The starting design is a nanobody modelled against TrbH, a conjugal transfer protein from Sphingomonadaceae. Every structure and every outcome here is computed; none has been measured, so whether any of these designs really binds is unknown. Residues are numbered straight along each chain, not by an antibody scheme.

Target, TrbH: MMSRPLRVLALAGCVALAGCATPRSDRSWVSPAAVSDASSIAAAIAEWLGEEAPPATSTLLVLPVSRRQADNGVTAALTADLRRMGYGLATSLAASPDAHVVRYLVTPIFERHVVVRVQLDGVEGARLFYRDGRGGLLPASALTMRGTL

Starting nanobody: QVQLQESGGGLVMTGGSLRLSCAVSGRTDDPDIFAWFRQAPGKEREFVSGMFVLGGITYSADSVKDRFTISRDKTKNTVYLQMNSLKPEDTAVYYCAATNIFGGGSGLAAEDFAYWGQGTQVTVSS

Predicted starting complex, target first:
Amino acid sequence: MMSRPLRVLALAGCVALAGCATPRSDRSWVSPAAVSDASSIAAAIAEWLGEEAPPATSTLLVLPVSRRQADNGVTAALTADLRRMGYGLATSLAASPDAHVVRYLVTPIFERHVVVRVQLDGVEGARLFYRDGRGGLLPASALTMRGTL
Amino acid sequence: QVQLQESGGGLVMTGGSLRLSCAVSGRTDDPDIFAWFRQAPGKEREFVSGMFVLGGITYSADSVKDRFTISRDKTKNTVYLQMNSLKPEDTAVYYCAATNIFGGGSGLAAEDFAYWGQGTQVTVSS
């Protein structure tokens, strides 16, 4: 019997690379090294979404970060930004089957950069940021599309 | 599924130059990061130079900055390490590495990388 409820295996499928499991496909992720300015991270994600999905007609299901990351401030700041922009925010696809699924990944790159990636319905955008000495983020690249996922 | 094969290592005198090549093959999308690492006998593998493909950002370790340059020729699907002003302490096995972003590392540590070549020996004589 092939157990399609491998949703448990998805939880157990976190593979440790660099000491932390590879982010699960059903979750968003923010590197602890990149979280110094939660509001700037949230703003970057919201900006990507605003260019890809009009707030007035879009309901978003934002995939949550893990429980370990829940208190890093990004979830709260992003939720506030998206609501201020006018998005509907879904709690599940069962409740909102037309919701657009959003997944974001925020990772440090080398010594002084952070990349913010946002996935929306099979389209991925990314932007590179420079980390200033006070934990703020300054844009270091234009918005870049990685194509259809 | 990414395969990496280094070449261009050898013996060189102090002050000389070498260019290492890393042929990249496989059926996946381009990796997000390419890097060179090196390992001297009795030492741990250390970061030398890296390139993040988005934006073309490069970063080199302080010990080789201004002497070593990473570059990429996408048409030849090859990554290079140009090594100038070589010193005896640069003697090591040099490894090409690549990875996609995994969310845990910054591309400076060996454990951040999923794909590795077999290495090429560089020996710098006095």
């Amino acid at each position: 019997m092939m157990s399609r409820p491998l949703r448990v295996l998805a939880l157990a499928g976190c593979v440790a690379l660099a000491g932390c499991a590879t982010p699960r496909s059903d979750r968003s992720w923010v590197s602890p090294a990149a979280v110094s300015d939660a509001s700037s991270i949230a703003a970057a994600i919201a900006e990507w979404l605003g260019e890809e999905a009009p707030p007035a007609t879009s309901t978003l299901l934002v995939l949550p970060v893990s429980r370990r990351q829940a208190d890093n401030g990004v979830t709260a700041a992003l939720t506030a930004d998206l609501r201020r922009m006018g998005y509907g925010l879904a709690t599940s696809l069962a409740a909102s089957p037309d919701a657009h699924v959003v997944r974001y990944l925020v990772t440090p790159i080398f010594e002084r950069h952070v990349v913010v990636r946002v996935q929306l319905d099979g389209v991925e955008g990314a932007r590179l940021f420079y980390r200033d000495g006070r934990g703020g983020l300054l844009p270091a690249s234009a918005l870049t599309m990685r194509g259809t996922l | 599924q990414v395969q990496l094969q280094e070449s261009g290592g050898g013996l060189v005198m102090t002050g000389g130059s070498l260019r290492l090549s890393c042929a990249v093959s496989g059926r996946t999308d381009d990796p997000d990061i390419f890097a060179w690492f090196r390992q001297a006998p009795g030492k741990e593998r250390e970061f030398v130079s890296g390139m993040f493909v988005l934006g073309g950002i490069t970063y080199s370790a302080d010990s080789v900055k201004d002497r070593f340059t990473i570059s990429r020729d996408k048409t030849k699907n090859t990554v290079y390490l140009q090594m100038n002003s070589l010193k005896p302490e640069d003697t090591a096995v040099y490894y090409c590495a690549a990875t996609n972003i995994f969310g845990g590392g910054s591309g400076l540590a060996a454990e951040d990388f999923a794909y590795w070549g077999q290495g090429t020996q560089v020996t710098v004589s006095s």

All three of the nanobody's variable loops (CDRs) meet the target. In CDR1, Ile33 rests on target Phe110. In CDR2, Phe52 covers a greasy patch of target Ile109, Phe110, Val115 and Leu128, while Leu54 meets target Ala126, Ile57 meets target Leu128, and Tyr59 contacts target Phe110 and hydrogen-bonds target Glu111. In CDR3, Ile101 lies on target Thr107 and Arg117, Phe102 on target Thr22, Ser106 on target Pro108 and Leu108 on target Phe110. Ser106 also pairs backbone to backbone with target Phe110.

## Variant 1: p.Asp32Val + p.Tyr59Gly

Asp32, in CDR1, lies near target Arg117 with only slight contact. Tyr59, in CDR2, covers target Phe110 and hydrogen-bonds target Glu111. Judged against the best design so far, p.Asp32Val + p.Tyr59Gly is predicted to confer diminished binding, and the starting design stays in place. The model gives no settled placement for the variant, so there are no new contacts to read. Glycine has no side chain to replace tyrosine's contacts, which may contribute.

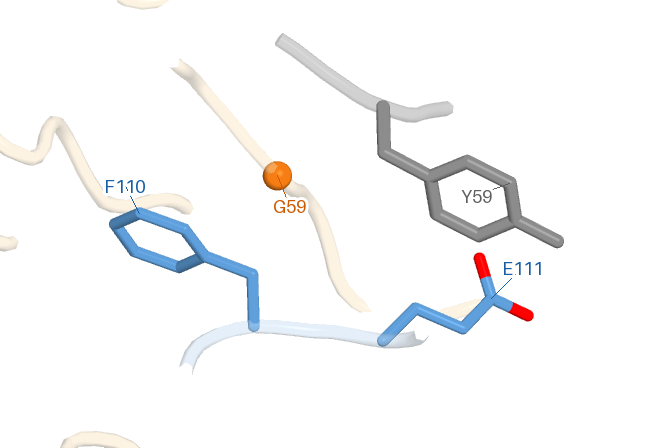
Close-up of p.Tyr59Gly near target Phe110 and Glu111, with the old side chain gray, the new one orange and the target's residues blue. Dashes in these pictures mark polar contacts in a single prediction; the discussion ignores those that don't recur across predictions.

## Variant 2: p.Phe102Tyr + p.Gly105Leu

Both swaps are in CDR3. Phe102 rests on target Thr22, and Gly105 just grazes target Pro108. Incorporating p.Phe102Tyr + p.Gly105Leu is expected to reduce affinity, so neither swap is kept. Tyr102 still meets target Thr22 and Leu105 still only grazes target Pro108. The binder shifts, Ile33 gains target Ile109, and Ser106 loses target Pro108. The added bulk at 105 may disturb the neighbouring Ser106, though the pair is not separated.

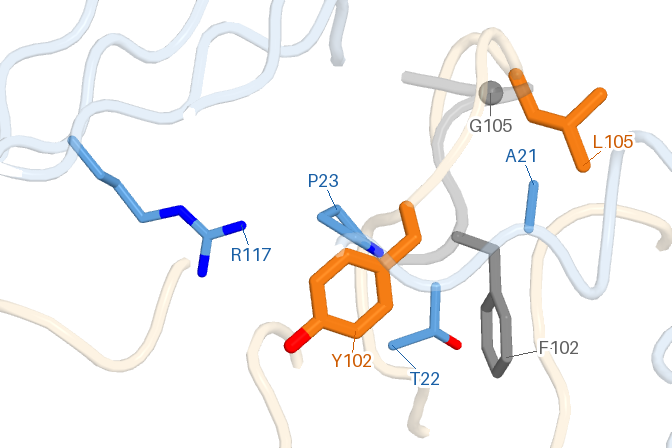
Close-up of p.Phe102Tyr + p.Gly105Leu, the old binder laid onto the new pose, with target Ala21, Thr22, Pro23 and Arg117.

## Variant 3: p.Ile57Leu + p.Phe102Leu

Ile57, in CDR2, contacts target Leu128; Phe102, in CDR3, contacts target Thr22. Predicted binding to the target after p.Ile57Leu + p.Phe102Leu: improved, tentatively. Both swaps are carried forward in a new best design. Leu57 now covers target Phe110 and His113 as well as Leu128. Leu102 makes only light contact with target Pro23, Thr107, Pro108 and Ile109, and Leu54 gains target Arg127. Leu57's wider nonpolar contact is a plausible source of the gain, but the two swaps are tested only together.

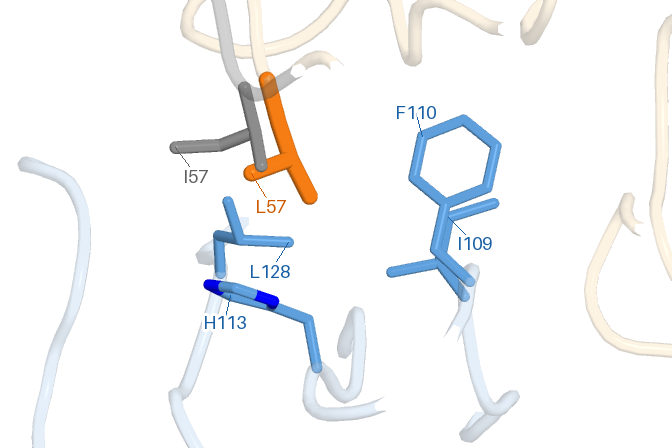
Close-up of p.Ile57Leu with target Ile109, Phe110, His113 and Leu128.

## Variant 4: p.Phe52Glu + p.Ile101Asp

In the best design so far, Phe52 of CDR2 spans target Ile109, Phe110, Val115 and Leu128, and Ile101 of CDR3 rests on target Pro23. If p.Phe52Glu + p.Ile101Asp is applied to the binder, predicted binding goes down by a large margin, and both swaps are dropped. No dependable pose comes back. Both swaps put a negative charge where a nonpolar side chain met largely nonpolar target residues, a likely mismatch.

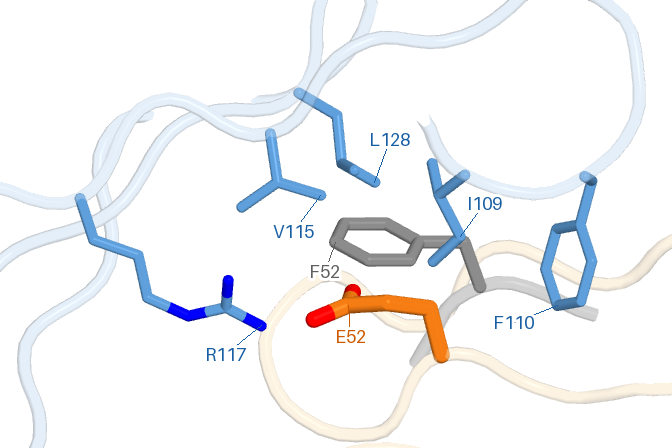
Close-up of p.Phe52Glu with target Ile109, Phe110, Val115, Arg117 and Leu128.

## Variant 5: p.Gly50Tyr + p.Ile101Val

Gly50, in CDR2, sits close to target Phe110 with slight contact, and Ile101 again rests on target Pro23. Predicted affinity after p.Gly50Tyr + p.Ile101Val stands far below that of the best design so far, which is retained. The variant's placement is unresolved, so its contacts cannot explain the drop. Tyrosine is far larger than glycine and may crowd this close spot.

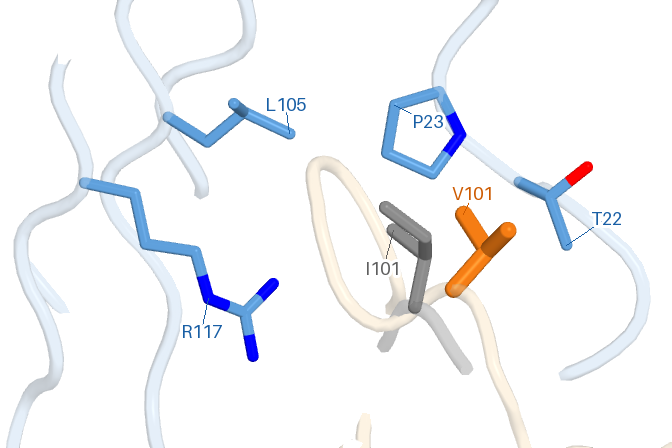
Close-up of p.Ile101Val, the variant laid onto the earlier design's pose, with target Thr22, Pro23, Leu105 and Arg117.

## Variant 6: p.Leu102Phe + p.Ala114Asp

Leu102 lightly touches target Pro23, Thr107, Pro108 and Ile109. Ala114, also in CDR3, has no steady contact with the target. Judged against the best design so far, p.Leu102Phe + p.Ala114Asp is predicted to confer diminished binding, and Leu102 and Ala114 stay. Phe102 rests on target Thr22 and Pro23, and Asp114 comes near target Arg7. The binder shifts, and Leu54 trades target Arg127 for target Arg146. These contacts do not explain the loss.

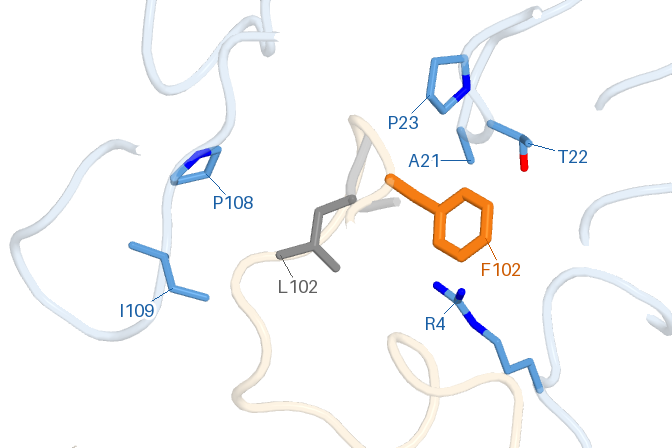
Close-up of p.Leu102Phe with target Arg4, Ala21, Thr22, Pro23, Pro108 and Ile109.

## Variant 7: p.Thr58Gly + p.Ser106Gly

Thr58, in CDR2, slightly touches target Phe110. Ser106, in CDR3, lies against target Pro108, Ile109 and Phe110 and pairs through its backbone with Phe110. Incorporating p.Thr58Gly + p.Ser106Gly is predicted to reduce affinity, so the best design so far is unchanged. Gly106 keeps backbone hydrogen bonds, to target Pro108 and Phe110, but loses the side-chain packing. The binder shifts, and Phe52 lets go of target Phe110 and Leu128. Losing two side chains at the interface probably costs contact.

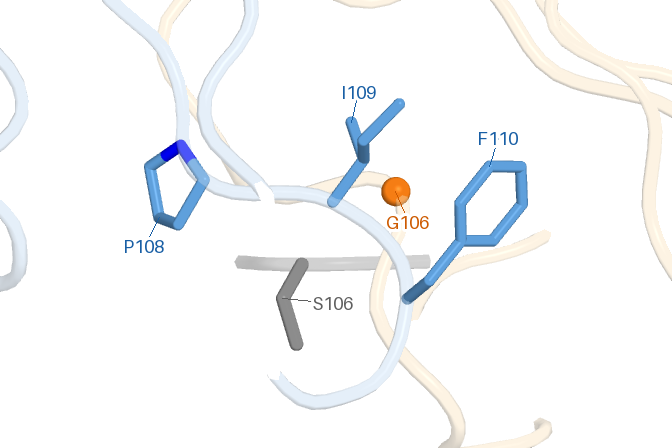
Close-up of p.Ser106Gly with target Pro108, Ile109 and Phe110.

## Variant 8: p.Ile101Leu + p.Glu111Trp

Ile101 rests on target Pro23, while the binder's own Glu111, in CDR3, has no steady contact. Predicted binding to the target after p.Ile101Leu + p.Glu111Trp: reduced, tentatively. Neither swap is adopted. Leu101 leaves target Pro23 for light contact with target Thr107, Pro108 and Ile109, and Trp111 settles on target Met1. Ser106 loses target Ile109 and Leu54 loses target Arg127. The new contact at Met1 does not seem to repay what the shifted binder gives up.

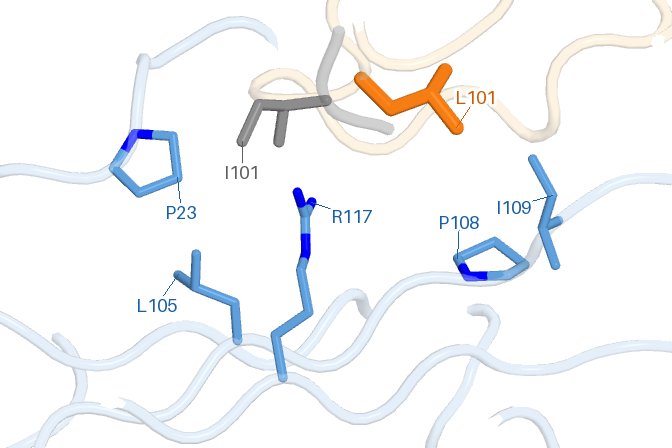
Close-up of p.Ile101Leu with target Pro23, Leu105, Pro108, Ile109 and Arg117.

## Variant 9: p.Ile101Val + p.Leu108Trp

Both residues are in CDR3: Ile101 on target Pro23, Leu108 on target Phe110. If p.Ile101Val + p.Leu108Trp is applied to the binder, binding is predicted to go down sharply, and both original residues stay. The model cannot place this variant reliably, so no contacts account for the result. Tryptophan's extra size may not fit where leucine meets Phe110.

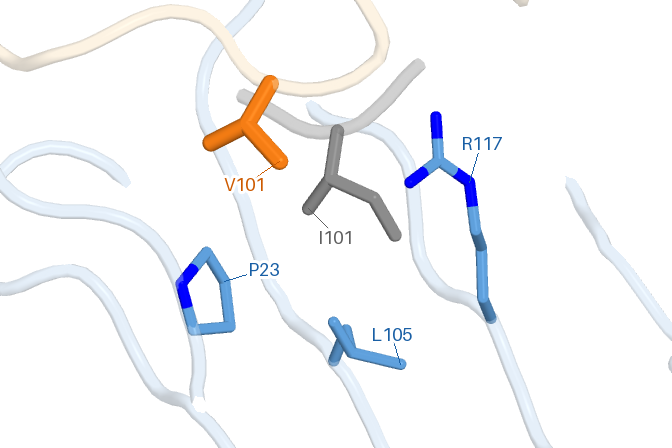
Close-up of p.Ile101Val, the variant laid onto the earlier design's pose, with target Pro23, Leu105 and Arg117.

## Variant 10: p.Asp32Thr + p.Gly104Trp

Asp32 now forms a salt bridge with target Arg117. Gly104, in CDR3, only skims target Ala21 and Trp29. Predicted affinity after p.Asp32Thr + p.Gly104Trp stands about level with that of the best design so far, which is not replaced. Thr32 has no steady contact, Trp104 lies on target Pro23 and Trp29, and the binder shifts. The aromatic contact may offset the lost charge pairing.

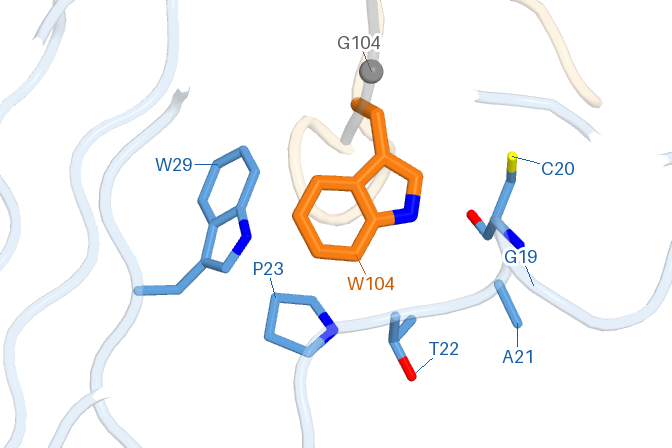
Close-up of p.Gly104Trp, the old binder laid onto the new pose, with target Gly19, Cys20, Ala21, Thr22, Pro23 and Trp29.

## Variant 11: p.Gly55Phe + p.Gly104Glu

Gly55, in CDR2, has no steady contact, and Gly104 skims target Ala21 and Trp29. Judged against the best design so far, p.Gly55Phe + p.Gly104Glu is predicted to confer improved binding. Both swaps are carried forward. Phe55 covers target Ala126, Arg127, Leu128, Ser141 and Thr144. Glu104 lies on target Trp29, forms a salt bridge with target Arg68 and pairs backbone to backbone with target Ala21. A large nonpolar side chain and a charge match both plausibly help, but their shares are unknown.

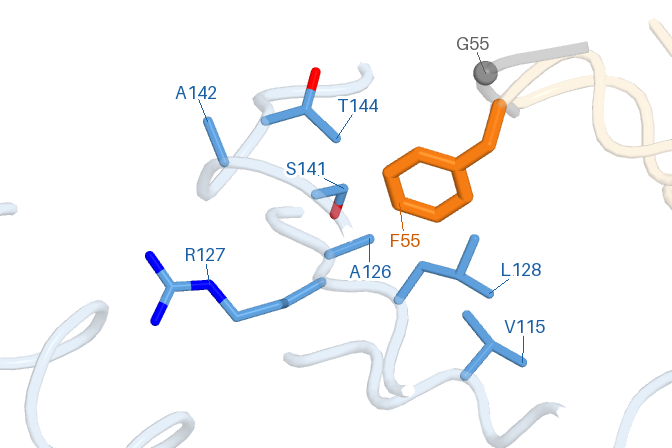
Close-up of p.Gly55Phe, the old binder laid onto the new pose, with target Val115, Ala126, Arg127, Leu128, Ser141, Ala142 and Thr144.

## Variant 12: p.Ile101Ala + p.Gly107Ser

Ile101 now meets target Pro23 and Leu105; Gly107, in CDR3, slightly touches target Phe110. Incorporating p.Ile101Ala + p.Gly107Ser is expected to reduce affinity, and the best design so far holds. Neither new residue has a steady contact. Glu104 loses its backbone pairing with target Ala21, and Ser106 loses target Pro108 and Ile109. Alanine is probably too small to replace isoleucine's nonpolar contact.

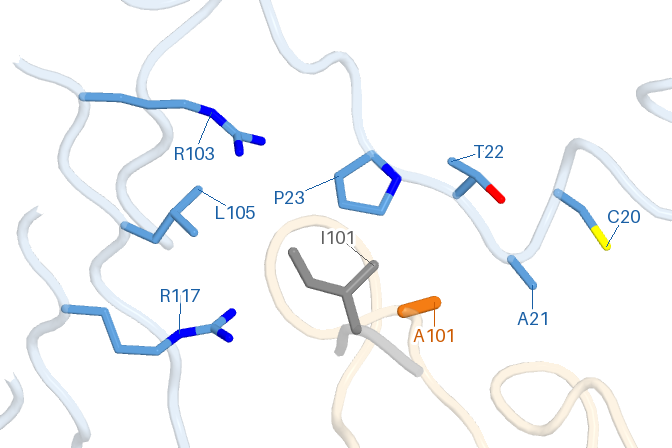
Close-up of p.Ile101Ala with target Cys20, Ala21, Thr22, Pro23, Arg103, Leu105 and Arg117.

## Variant 13: p.Phe52Leu + p.Phe55Leu

Phe52 covers target Ile109, Phe110 and Val115, and Phe55 covers target Ala126, Arg127, Leu128, Ser141 and Thr144. Predicted binding to the target after p.Phe52Leu + p.Phe55Leu: reduced by a large margin, tentatively. Both phenylalanines stay. Leu52 loses target Val115; Leu55 gains Val115 but loses Ser141 and Thr144. The binder shifts, and Ile33 and Leu57 both lose target Phe110. Leucine's smaller, non-aromatic side chain may fill these places less well.

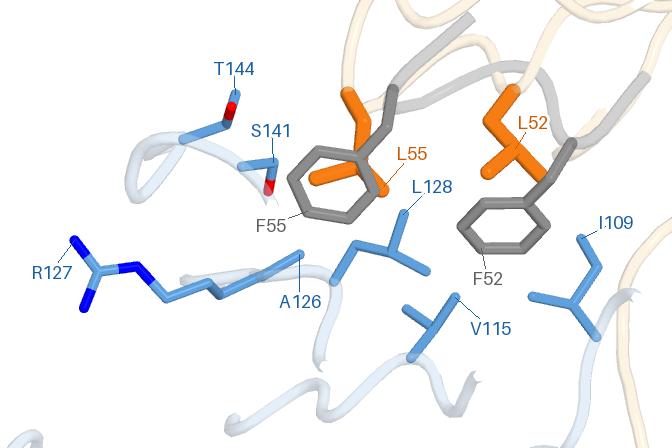
Close-up of p.Phe52Leu + p.Phe55Leu with target Ile109, Val115, Ala126, Arg127, Leu128, Ser141 and Thr144.

## Variant 14: p.Tyr59Phe + p.Tyr115Lys

Tyr59 lies on target Phe110 and Glu111. Tyr115, in CDR3, has no steady contact. If p.Tyr59Phe + p.Tyr115Lys is applied to the binder, predicted binding goes down by a large margin, so both tyrosines remain. Phe59 keeps target Phe110 but loses Glu111, and Lys115 touches nothing steadily. Ile101 leaves target Pro23, and Glu104 loses its backbone pairing with target Ala21. Phenylalanine lacks tyrosine's polar hydroxyl, which may matter beside Glu111, but the lysine's effect is not separated.

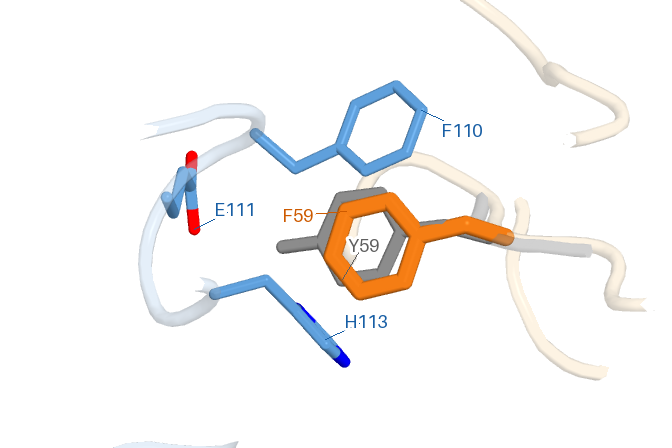
Close-up of p.Tyr59Phe, the old binder laid onto the new pose, with target Phe110, Glu111 and His113.

## Variant 15: p.Phe55Trp + p.Leu57Arg

Phe55 has the contacts described above, and Leu57 covers target Ile109, Phe110, His113 and Leu128. Predicted affinity after p.Phe55Trp + p.Leu57Arg stands far below that of the best design so far, and neither swap is kept. Trp55 holds most of the old patch, adds Val115 and hydrogen-bonds target Ser141 and Thr144. Arg57 keeps only Leu128, and its side chain hydrogen-bonds the backbone of target Ala140. The binder shifts, and Asp32 loses its salt bridge with target Arg117. A charged arginine probably suits Leu57's largely nonpolar surroundings poorly.

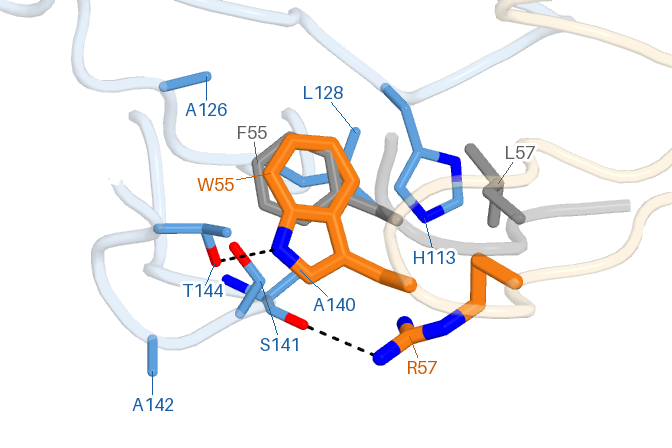
Close-up of p.Phe55Trp + p.Leu57Arg with target His113, Ala126, Leu128, Ala140, Ser141, Ala142 and Thr144.

## Variant 16: p.Phe55Gly + p.Ala114Asp

Phe55 still covers the patch from target Ala126 to Thr144, and Ala114 has no steady contact. Judged against the best design so far, p.Phe55Gly + p.Ala114Asp is predicted to confer diminished binding, and both swaps are set aside. Gly55 touches nothing steadily. Asp114 forms salt bridges with target Arg4 and Arg7, and the binder shifts. The new charge pairs apparently do not make up for the missing aromatic side chain.

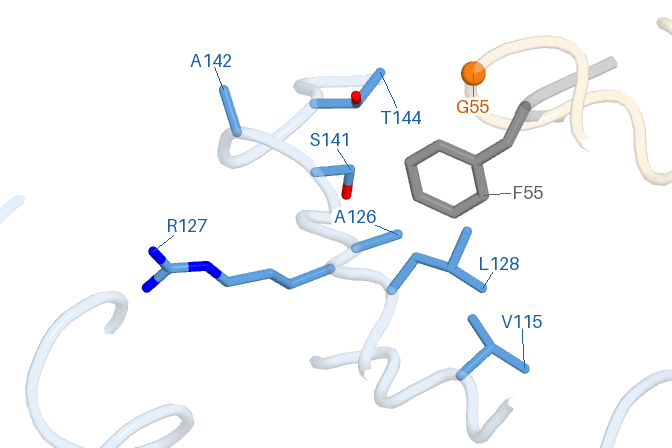
Close-up of p.Phe55Gly with target Val115, Ala126, Arg127, Leu128, Ser141, Ala142 and Thr144.

## The overall best design

The overall best is the design from variant 11, carrying p.Ile57Leu + p.Phe102Leu + p.Gly55Phe + p.Gly104Glu. It is predicted to bind far better than the starting design, with moderate confidence in its modelled interface.

Final nanobody: QVQLQESGGGLVMTGGSLRLSCAVSGRTDDPDIFAWFRQAPGKEREFVSGMFVLFGLTYSADSVKDRFTISRDKTKNTVYLQMNSLKPEDTAVYYCAATNILGEGSGLAAEDFAYWGQGTQVTVSS

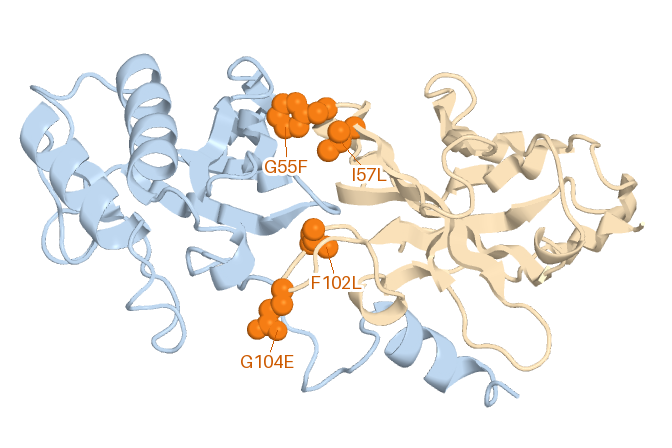
The whole final complex, with the target pale blue, the binder pale orange and the side chains that differ from the start as orange spheres.

## What this target wants from a binder

The predictions favor a broad nonpolar CDR2 surface. Position 52 wants phenylalanine over target Ile109, Phe110 and Val115; the variants with glutamate or leucine there both fare far worse. Position 55 favors phenylalanine across target Ala126, Leu128 and Thr144, with glycine, leucine and tryptophan all in losing pairs. Leucine suits position 57, and arginine is best avoided. Tyrosine at 59 looks worth keeping beside target Phe110 and Glu111.

In CDR3, isoleucine at 101 is the safest choice near target Pro23: aspartate, valine, leucine and alanine all appear in losing pairs. Leucine at 102 belongs to an improving pair, though its own share is unclear. Glutamate at 104 suits target Arg68 and Trp29, while tryptophan there comes out level alongside the loss of Asp32. Ser106 and Leu108 are best left alone around target Phe110.

Charge helps where it meets an opposite charge, as Asp32 does with target Arg117 and Arg146, but a salt bridge alone is no guarantee: aspartate at 114 sits in two losing pairs. Avoid charges on the greasy centre and bulk at the close-set glycine 50. Since every variant combines two swaps, these single-position lessons remain tentative.